Reading an antibody interface on a CheX-like domain

The surface this antibody covers has two kinds of terrain: helices that present aromatic and aliphatic side chains beside acidic ones, and an adjoining loop bearing two glutamates. It belongs to a chemotaxis phosphatase CheX-like domain-containing protein from Thermodesulfobacteriota. Nothing here is measured at the bench; structures and binding effects alike are computed.

Target sequence: MSTVLEALVSSVNEVIKTYTGLEPKPGKAFVRTEPTALGDVSAVNGLAGSGFTGMLTVTFSQECLFKILAVLFGNEPESLNDEVCDAAGELANQICGAFRRRFEEQGISLQAAVPVIVTGKGHSITPLCASQRMAVPFEIDGTKLVVELCLDKKNKT

Starting antibody Fv: VH: QVQLVQSGAEVKKPGASVKVSCKASGYTFDLYAIHWVRQAPGQGLEWMGRIIIFFNLTKYAPRLQDRVTMTRDTSTSTVYMELSSLRSEDTAVYYCARNKFRIPMLDYWGQGTTVTVSS VL: DVVMTQSPLSLPVTLGQPASISCKSSQSLLGTNGKQYLNWFQQRPGQSPRRLIYEASKRASGVPDRFSGSGSGTDFTLKISRVEAEDVGVYYCMQSRKTPITFGQGTRLEIK

Modelled complex:
């Protein structure tokens, strides 16, 4: 299991457990081959720095996102409105921040752009990455989210 | 122990603004929300809105949404509620209250801040 | 908005006797997670509100067991099995299923 994969799992666990007390269960990592997102809402963070470029994507099923936000809001969301989408973006931003901190500890500084939110059943995301897209699925009380990463090294040693 | 300590009483004229502070201690400030609830003299409780500290996300009661602003300062563990264009009907005790982890609502309340609006 | 209706609005009670307060909501407070988004608060004279019951039936920490909550959907009840002098105050139900969060009108409990 790669150090990158461990950082993804730890980052998701850190953010979700800290802010909600919910316990995400990581599944087996896999390589993505298709652009169709594995959920209803995606938050996309571009990454750059220390000779790397890439993208970190958090994709939630609506059910998973609503379960998380019911804890945070204290009331149940009823639709994928602006407040819900903003919260999804902030969750993804925090996961990305936790991931970047783990790279900083290894001397690798990454910057992240503000996340972009993509919604719609069957929406597609095609990152401009040459590297493999790695995905880690997570389960929360029978509902799912997926975190995806691709990182390209610039041509240097 | 959890505490929410609010700023002192205010007397304002109609048309002015008021900014009430709520300082939290005894828990991890960033994890949950602060709600604001007011109570006019001899009346019941009216929810004004809340701010989710972690996300800096606000939701306001529709009746007040054009006049209320909630902000937070995580370095001092303090939330602020500002109500503008004050009217005599805004005379009330203003409470902050915490929304703790999971779905229990408003488990700790501040001591209240009396705001009097008179000409 | 979800309208919360309490009855009675005034409740004189003899010390040691039971008291019961009804709260009805204009919409169901049952969440998709199976929880009831209904809370009860007590406000003693001159004090801030204090949470008594959450999720319709769960007693908050430090609340005496003479307080109990029940109900589901749109109909909820707060009961005090034996009223004590310290129970004087106003009791509010509150729904948090939908924003804006709304309270009942309050029930003033007094010792007669």
């Amino acid at each position: 299991m790669s150090t990158v994969l461990e950082a993804l799992v730890s980052s998701v666990n850190e953010v979700i457990k800290t802010y909600t007390g919910l316990e995400p269960k990581p599944g087996k990592a896999f390589v993505r081959t298709e652009p169709t997102a594995l959920g209803d809402v995606s938050a996309v963070n571009g990454l750059a720095g220390s000779g790397f470029t890439g993208m970190l994507t958090v994709t939630f099923s609506q059910e998973c996102l609503f379960k998380i936000l019911a804890v945070l809001f204290g009331n149940e969301p009823e639709s994928l409105n602006d407040e819900v989408c903003d919260a999804a973006g902030e969750l993804a931003n925090q996961i990305c921040g936790a991931f970047r901190r783990r790279f900083e500890e290894q001397g690798i500084s990454l910057q992240a752009a503000v996340p972009v939110i993509v919604t719609g059943k069957g929406h597609s995301i095609t990152p401009l990455c040459a590297s493999q897209r790695m995905a880690v699925p997570f389960e929360i009380d029978g509902t799912k989210l997926v975190v995806e990463l691709c990182l390209d090294k610039k041509n240097k040693t | 122990q959890v505490q929410l300590v609010q700023s002192g009483a205010e007397v304002k004229k109609p048309g002015a603004s008021v900014k009430v502070s709520c300082k939290a201690s005894g828990y991890t400030f960033d994890l949950y929300a602060i709600h604001w609830v007011r109570q006019a003299p001899g009346q019941g409780l009216e929810w004004m809105g809340r701010i989710i500290i972690f996300f800096n996300l606000t939701k306001y009661a529709p009746r007040l949404q054009d006049r209320v602003t909630m902000t937070r300062d995580t370095s001092t563990s303090t939330v602020y509620m500002e109500l503008s264009s004050l009217r005599s009907e805004d005379t009330a005790v203003y409470y902050c209250a915490r929304n703790k982890f999971r779905i229990p609502m408003l488990d700790y309340w501040g001591q209240g801040t009396t705001v009097t609006v008179s000409s | 908005d979800v309208v919360m209706t309490q009855s009675p609005l005034s409740l004189p009670v003899t010390l040691g006797q039971p008291a019961s307060i009804s709260c009805k909501s204009s919409q169901s407070l049952l969440g998709t997670n199976g929880k009831q988004y209904l809370n009860w608060f007590q406000q003693r004279p001159g004090q801030s509100p204090r949470r008594l019951i959450y999720e319709a039936s769960k007693r908050a920490s430090g609340v005496p067991d003479r307080f109990s909550g029940s109900g589901s959907g749109t109909d909820f009840t707060l009961k005090i099995s034996r009223v004590e002098a310290e129970d004087v105050g106003v009791y509010y139900c509150m729904q948090s299923r939908k924003t804006p969060i709304t309270f009942g009108q309050g029930t003033r409990l007094e010792i007669k």

Numbering runs sequentially along each chain rather than following an antibody scheme. Binder residues are marked VH or VL, and each variant is made from, and compared with, the working design, meaning the best so far.

At the start, CDR-H2 lays hydrophobic side chains against the target's helices, while VH Arg50 pairs with target Glu83. The light chain meets the acidic loop at target Glu76 and Glu78.

Variant 1. What does VH Ile103Met + VL Thr99Tyr do? Result: Predicted binding is reduced. VH Ile103, in CDR-H3, has no lasting contact, and VL Thr99, in CDR-L3, only grazes target Asn75. The variant cannot be placed reliably on the target, and these sparse contacts do not explain the loss.

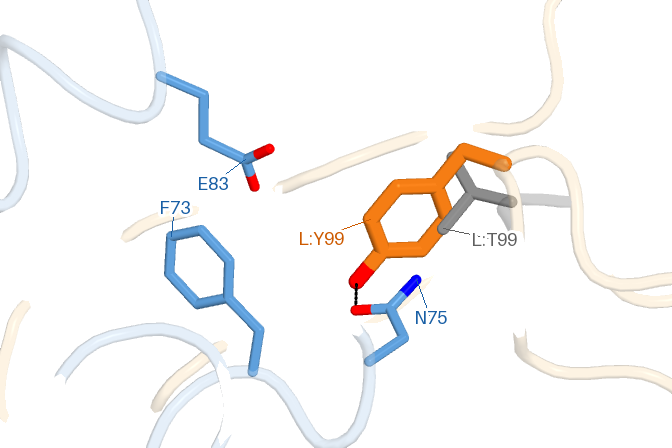
VL Thr99Tyr near target Phe73, Asn75 and Glu83, with the old side chain gray, the new one orange and target residues blue. Only one of the repeated predictions is pictured each time, with dashes for its possible hydrogen bonds; only those that persist from model to model count as bonds in the text.

Variant 2. How does VH Ile52Val + VL Arg97Ala fare? Result: The pair is predicted to impair binding. VH Ile52 rests against target Phe73, and VL Arg97 forms a salt bridge with target Glu76. No dependable structure emerges, but valine offers less hydrophobic surface and alanine cannot pair with a charge, so either mutation could contribute.

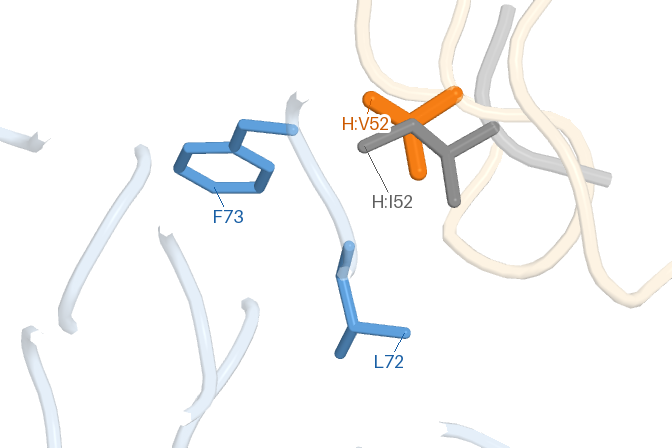
VH Ile52Val beside target Leu72 and Phe73.

Variant 3. What follows from VH Ile103Gln + VL Gly31Tyr? Result: This variant is predicted to bind more weakly. VH Ile103 has no stable contact to lose, while VL Gly31, in CDR-L1, brushes target Glu76. Replacing glycine with a large ring may disturb that CDR's shape, though the new binding geometry is uncertain.

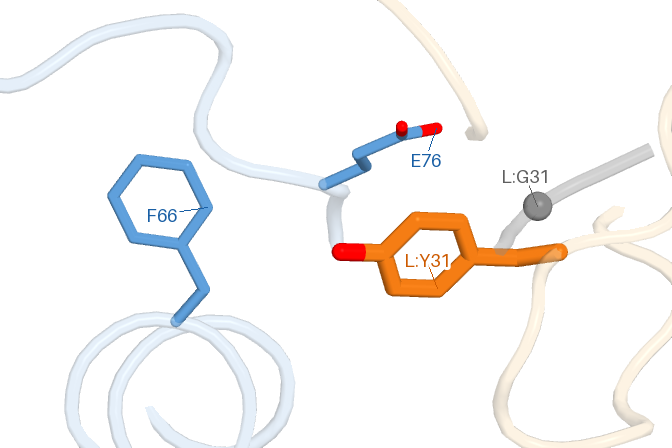
VL Gly31Tyr with target Phe66 and Glu76.

Variant 4. What about VL Tyr37Arg + VL Ser96Asp? Result: These mutations are predicted to diminish binding. VL Tyr37 lies against target Glu76, and VL Ser96 lightly touches target Gly74 and Asn75. The new contacts are unresolved. Losing the ring and adding negative charge near an acidic loop are both plausible costs.

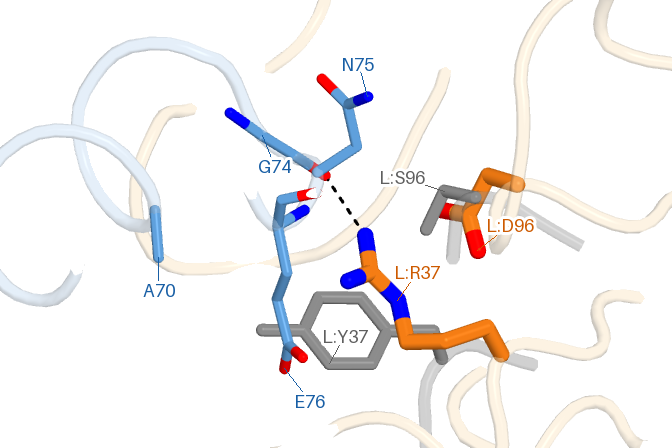
VL Tyr37Arg + VL Ser96Asp with target Ala70, Gly74, Asn75 and Glu76.

Variant 5. Does VH Phe101Arg + VL Tyr37Arg change binding? Result: Weaker binding is predicted. VH Phe101, in CDR-H3, covers target Thr20 and Gly21, while VL Tyr37 leans on target Glu76. Neither arginine can be positioned with confidence. Positive charge might seem suited to an acidic target, but apparently does not make up for these two rings.

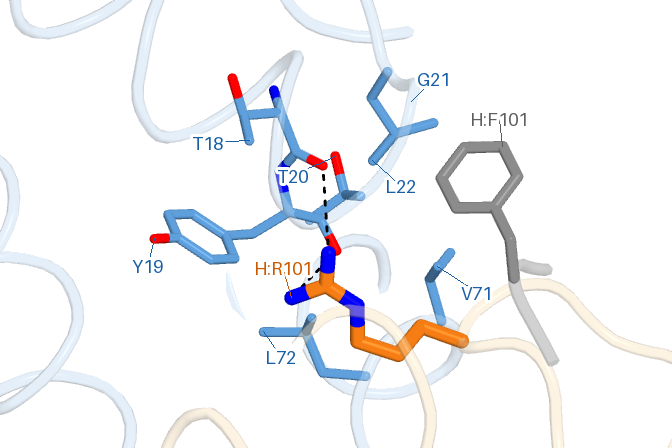
VH Phe101Arg near target Tyr19, Thr20, Gly21 and Leu72.

Variant 6. What is the effect of VH Phe55Trp + VL Tyr37Asn? Result: The combination is predicted to impair binding. VH Phe55, in CDR-H2, nestles among target Leu72, Ala87, Glu90 and Leu91. Tryptophan may crowd that site, and asparagine may be too short to replace the tyrosine against target Glu76. Without a trustworthy structure, both ideas remain tentative.

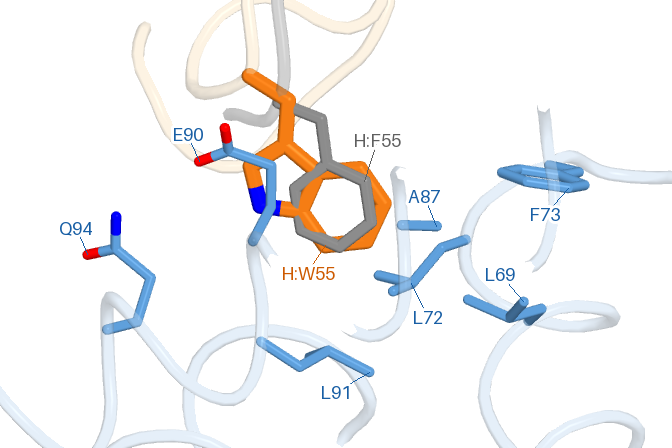
VH Phe55Trp among target Leu72, Ala87, Glu90 and Leu91.

Variant 7. How does VH Phe55Leu + VH Arg102Gln compare? Result: Predicted binding is greatly improved, and this becomes the working design. VH Leu55 keeps the contacts with target Glu90 and Leu91 but gives up Ala87 and Leu72, the latter now met by VH Phe54. Where VH Arg102 only skims target Val71, the glutamine settles against target Thr20 and Gly21. VH Phe101 shifts from target Thr20 to Tyr19, and VH Lys59 reaches target Glu83. The smaller side chains may let both CDRs seat better, although their contributions cannot be separated.

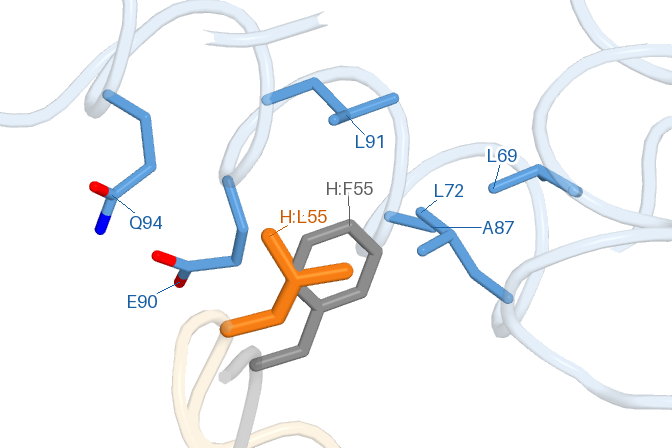
VH Phe55Leu with target Leu72, Ala87, Glu90 and Leu91.

Variant 8. What happens with VH Phe54Pro + VL Ile101Trp? Result: The pair is predicted to boost binding, and both mutations are carried forward. VH Pro54 retains contact with target Tyr19 and a backbone hydrogen bond to Gln94, but loses the ring's packing against target Leu72, Leu91 and Gln94. In CDR-L3, VL Ile101 has no consistent partner, whereas tryptophan covers target Gly74 and hydrogen bonds to Asn75. VH Met105 also meets target Gly74, and VH Phe101 trades target Tyr19 for Val71. The gains at the target's loop plausibly outweigh the lost packing.

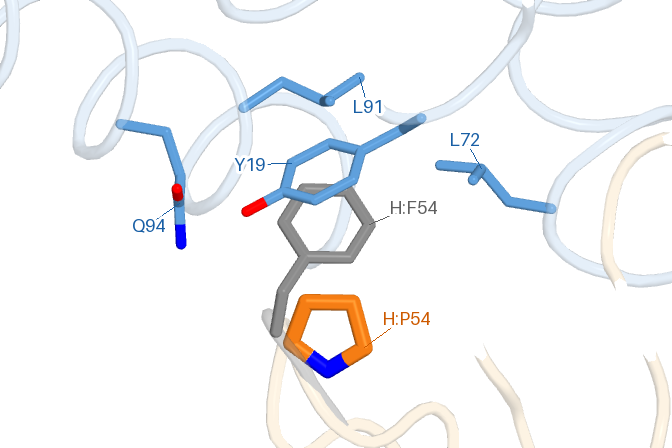
VH Phe54Pro with target Tyr19, Leu72, Leu91 and Gln94.

Variant 9. Where does VH Leu31Arg + VH Leu55Ile lead? Result: Predicted binding is reduced. VH Leu31, in CDR-H1, touches target Thr18 and Tyr19, but arginine keeps only Thr18. VH Ile55 holds target Glu90 and adds Ala87. Losing a hydrophobic partner for target Tyr19 may be the cost, or isoleucine's different branching may fit less well.

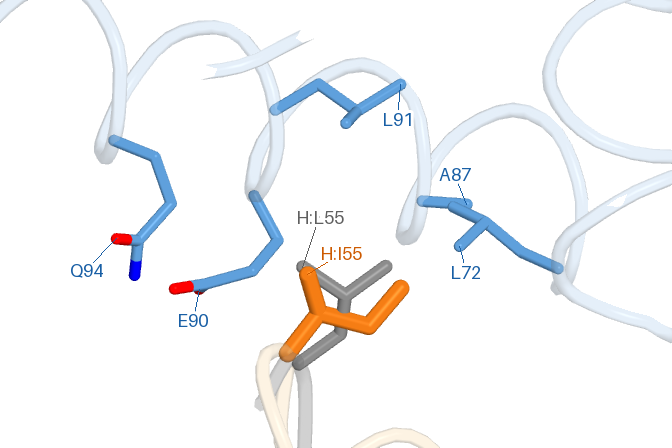
VH Leu55Ile near target Ala87, Glu90 and Leu91.

Variant 10. What comes of VH Arg50Phe + VL Tyr37Asn? Result: The variant is predicted to bind much more weakly. VH Phe50 lies against target Phe73 but cannot replace the salt bridge to Glu83. VL Asn37 loses the tyrosine's packing and hydrogen bond with target Glu76. VH Met105 also leaves target Gly74, and VL Trp101 loses its bond to target Asn75. Some added CDR-H2 packing seems poor compensation.

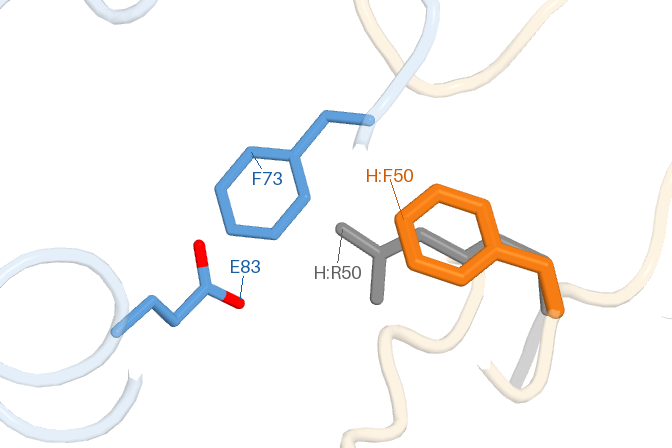
VH Arg50Phe beside target Phe73 and Glu83.

Variant 11. How does binding respond to VH Ile52Tyr + VH Pro54Ala? Result: It is predicted to diminish sharply. In the working design, VH Ile52 meets target Phe73 and VH Pro54 meets target Tyr19 and Gln94. The variant yields no reliable arrangement. Tyrosine may be too bulky for its site, while alanine may loosen CDR-H2.

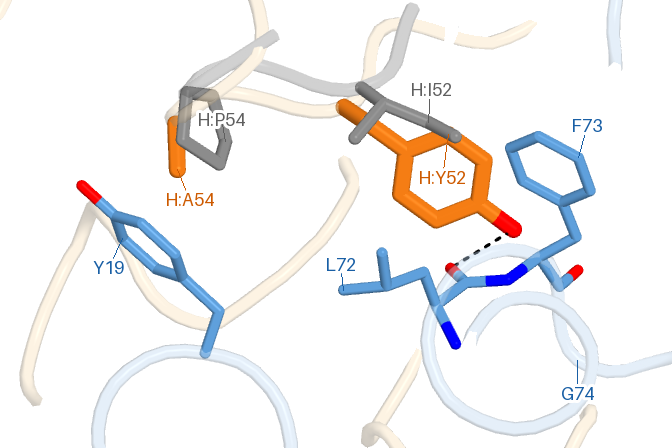
VH Ile52Tyr + VH Pro54Ala with target Tyr19, Leu72, Phe73 and Gly74.

Variant 12. What does VH Pro54Phe + VL Ser96Asn bring? Result: This variant is predicted to bind more tightly and becomes the working design. The restored VH Phe54 again spans target Tyr19, Leu72, Leu91 and Gln94. VL Asn96 turns serine's glancing contact into a hydrogen bond with the backbone of target Gly74, which its neutral amide is well suited to make. VH Leu55 regains target Leu91, and VH Phe101 returns from target Val71 to Tyr19. Either mutation, or both, could account for the gain.

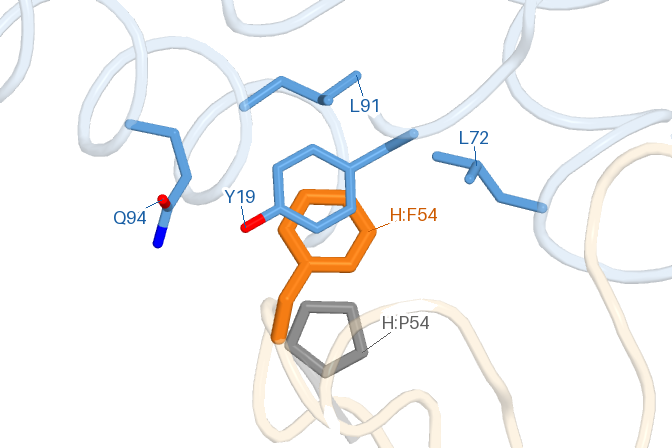
VH Pro54Phe among target Tyr19, Leu72, Leu91 and Gln94.

Variant 13. How does VH Arg50Ile + VL Thr32Arg perform? Result: The mutations are predicted to impair binding. VL Thr32 hydrogen bonds to target Glu76. Arginine keeps the backbone bond, forms a salt bridge there and also bonds to the backbone of target Pro77. VH Ile50, however, exchanges the salt bridge with target Glu83 for contact with Phe73, and VH Phe54 loses target Leu91. Together with variant 10, this suggests that hydrophobic packing is a poor substitute for the VH Arg50 charge pair.

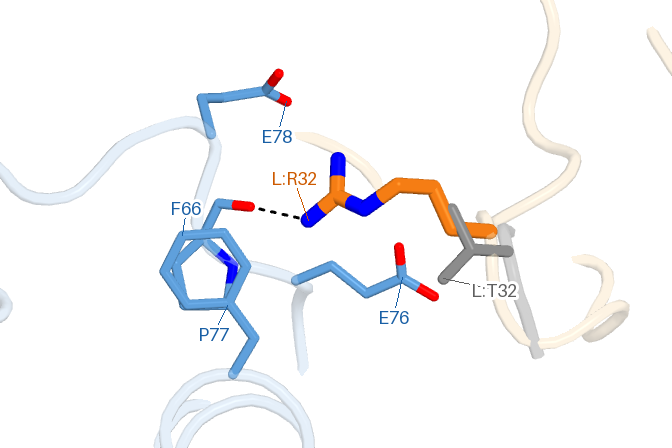
VL Thr32Arg with target Phe66, Glu76, Pro77 and Glu78.

Variant 14. What about VH Leu55His + VL Tyr37Asp? Result: Predicted binding is strongly reduced. VH His55 stays on target Glu90 but swaps Leu91 for Ala87, and neighboring VH Phe54 loses target Leu91 and Gln94. VL Asp37 makes no stable contact where tyrosine holds target Glu76. A polar ring may unsettle the hydrophobic patch, and a short acid is probably a poor partner for glutamate.

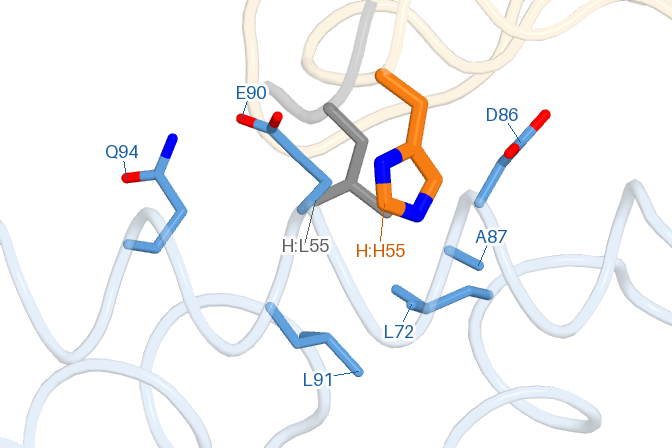
VH Leu55His near target Ala87, Glu90, Leu91 and Gln94.

Variant 15. What is the effect of VH Ile52Phe + VL Lys98Glu? Result: The pair is predicted to diminish binding substantially. VH Phe52 touches target Leu72 and Phe73, just as isoleucine does. VL Lys98 forms a salt bridge with target Glu78, whereas glutamate puts two negative charges close together. Repulsion is a likely cause, but the larger ring may also matter: although VH Arg50 gains contacts, VH Phe54 loses its hydrogen bond to target Gln94, and VH Leu55 and VH Leu57 lose packing.

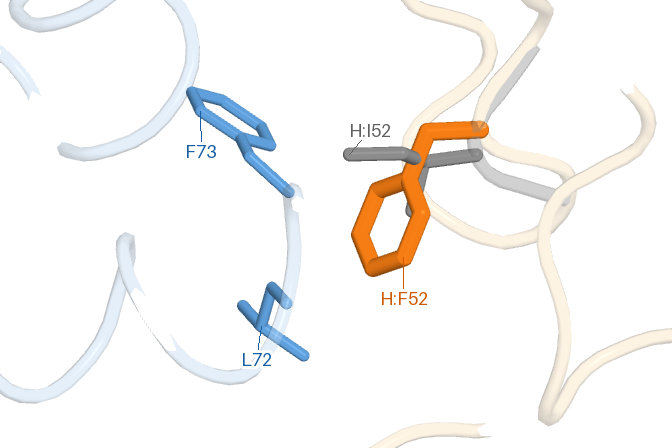
VH Ile52Phe beside target Leu72 and Phe73.

The best design overall is variant 12, which is predicted to bind far more tightly than the start and has a confidently modelled interface. It carries VH Phe55Leu + VH Arg102Gln + VL Ser96Asn + VL Ile101Trp, with the original VH Phe54 back in place.

Final sequence: VH: QVQLVQSGAEVKKPGASVKVSCKASGYTFDLYAIHWVRQAPGQGLEWMGRIIIFLNLTKYAPRLQDRVTMTRDTSTSTVYMELSSLRSEDTAVYYCARNKFQIPMLDYWGQGTTVTVSS VL: DVVMTQSPLSLPVTLGQPASISCKSSQSLLGTNGKQYLNWFQQRPGQSPRRLIYEASKRASGVPDRFSGSGSGTDFTLKISRVEAEDVGVYYCMQNRKTPWTFGQGTRLEIK

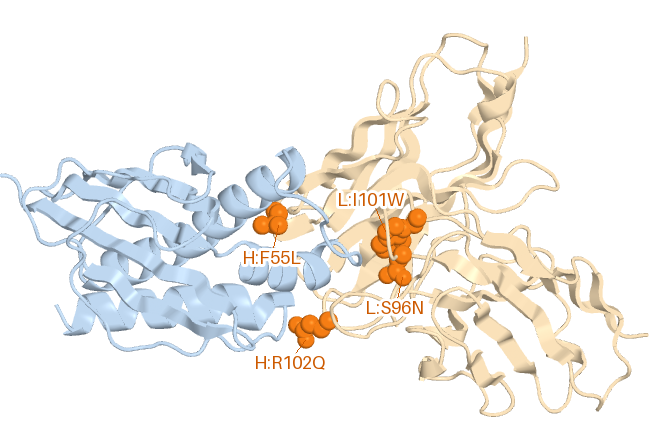
The whole final complex, with the target pale blue, the binder pale orange and side chains that differ from the start as orange spheres.

What does this target want from a binder? Because the mutations come in pairs, preferences at single positions are inferences. On the helices, the predictions favor well-fitted hydrophobic side chains over target Tyr19, Leu72, Phe73 and Leu91: rings at VH Phe54 and VH Phe101, and medium aliphatic groups at VH Leu31, VH Ile52, VH Leu55 and VH Leu57. Neutral VH Gln102 covers target Thr20 and Gly21 alongside.

Around that patch, the predictions favor complementary charges, with VH Arg50 and VH Lys59 facing target Glu83, VL Arg97 facing target Glu76, and VL Lys98 facing target Glu78. They also favor hydrogen bonding along the target's loop, from VL Thr32, VL Asn33 and VL Tyr37 to Glu76, from VL Asn96 to Gly74, and from VL Trp101 to Asn75. They argue against breaking those salt bridges, placing acids near the acidic loop, replacing VL Tyr37, or putting rings at VH positions 52 and 55.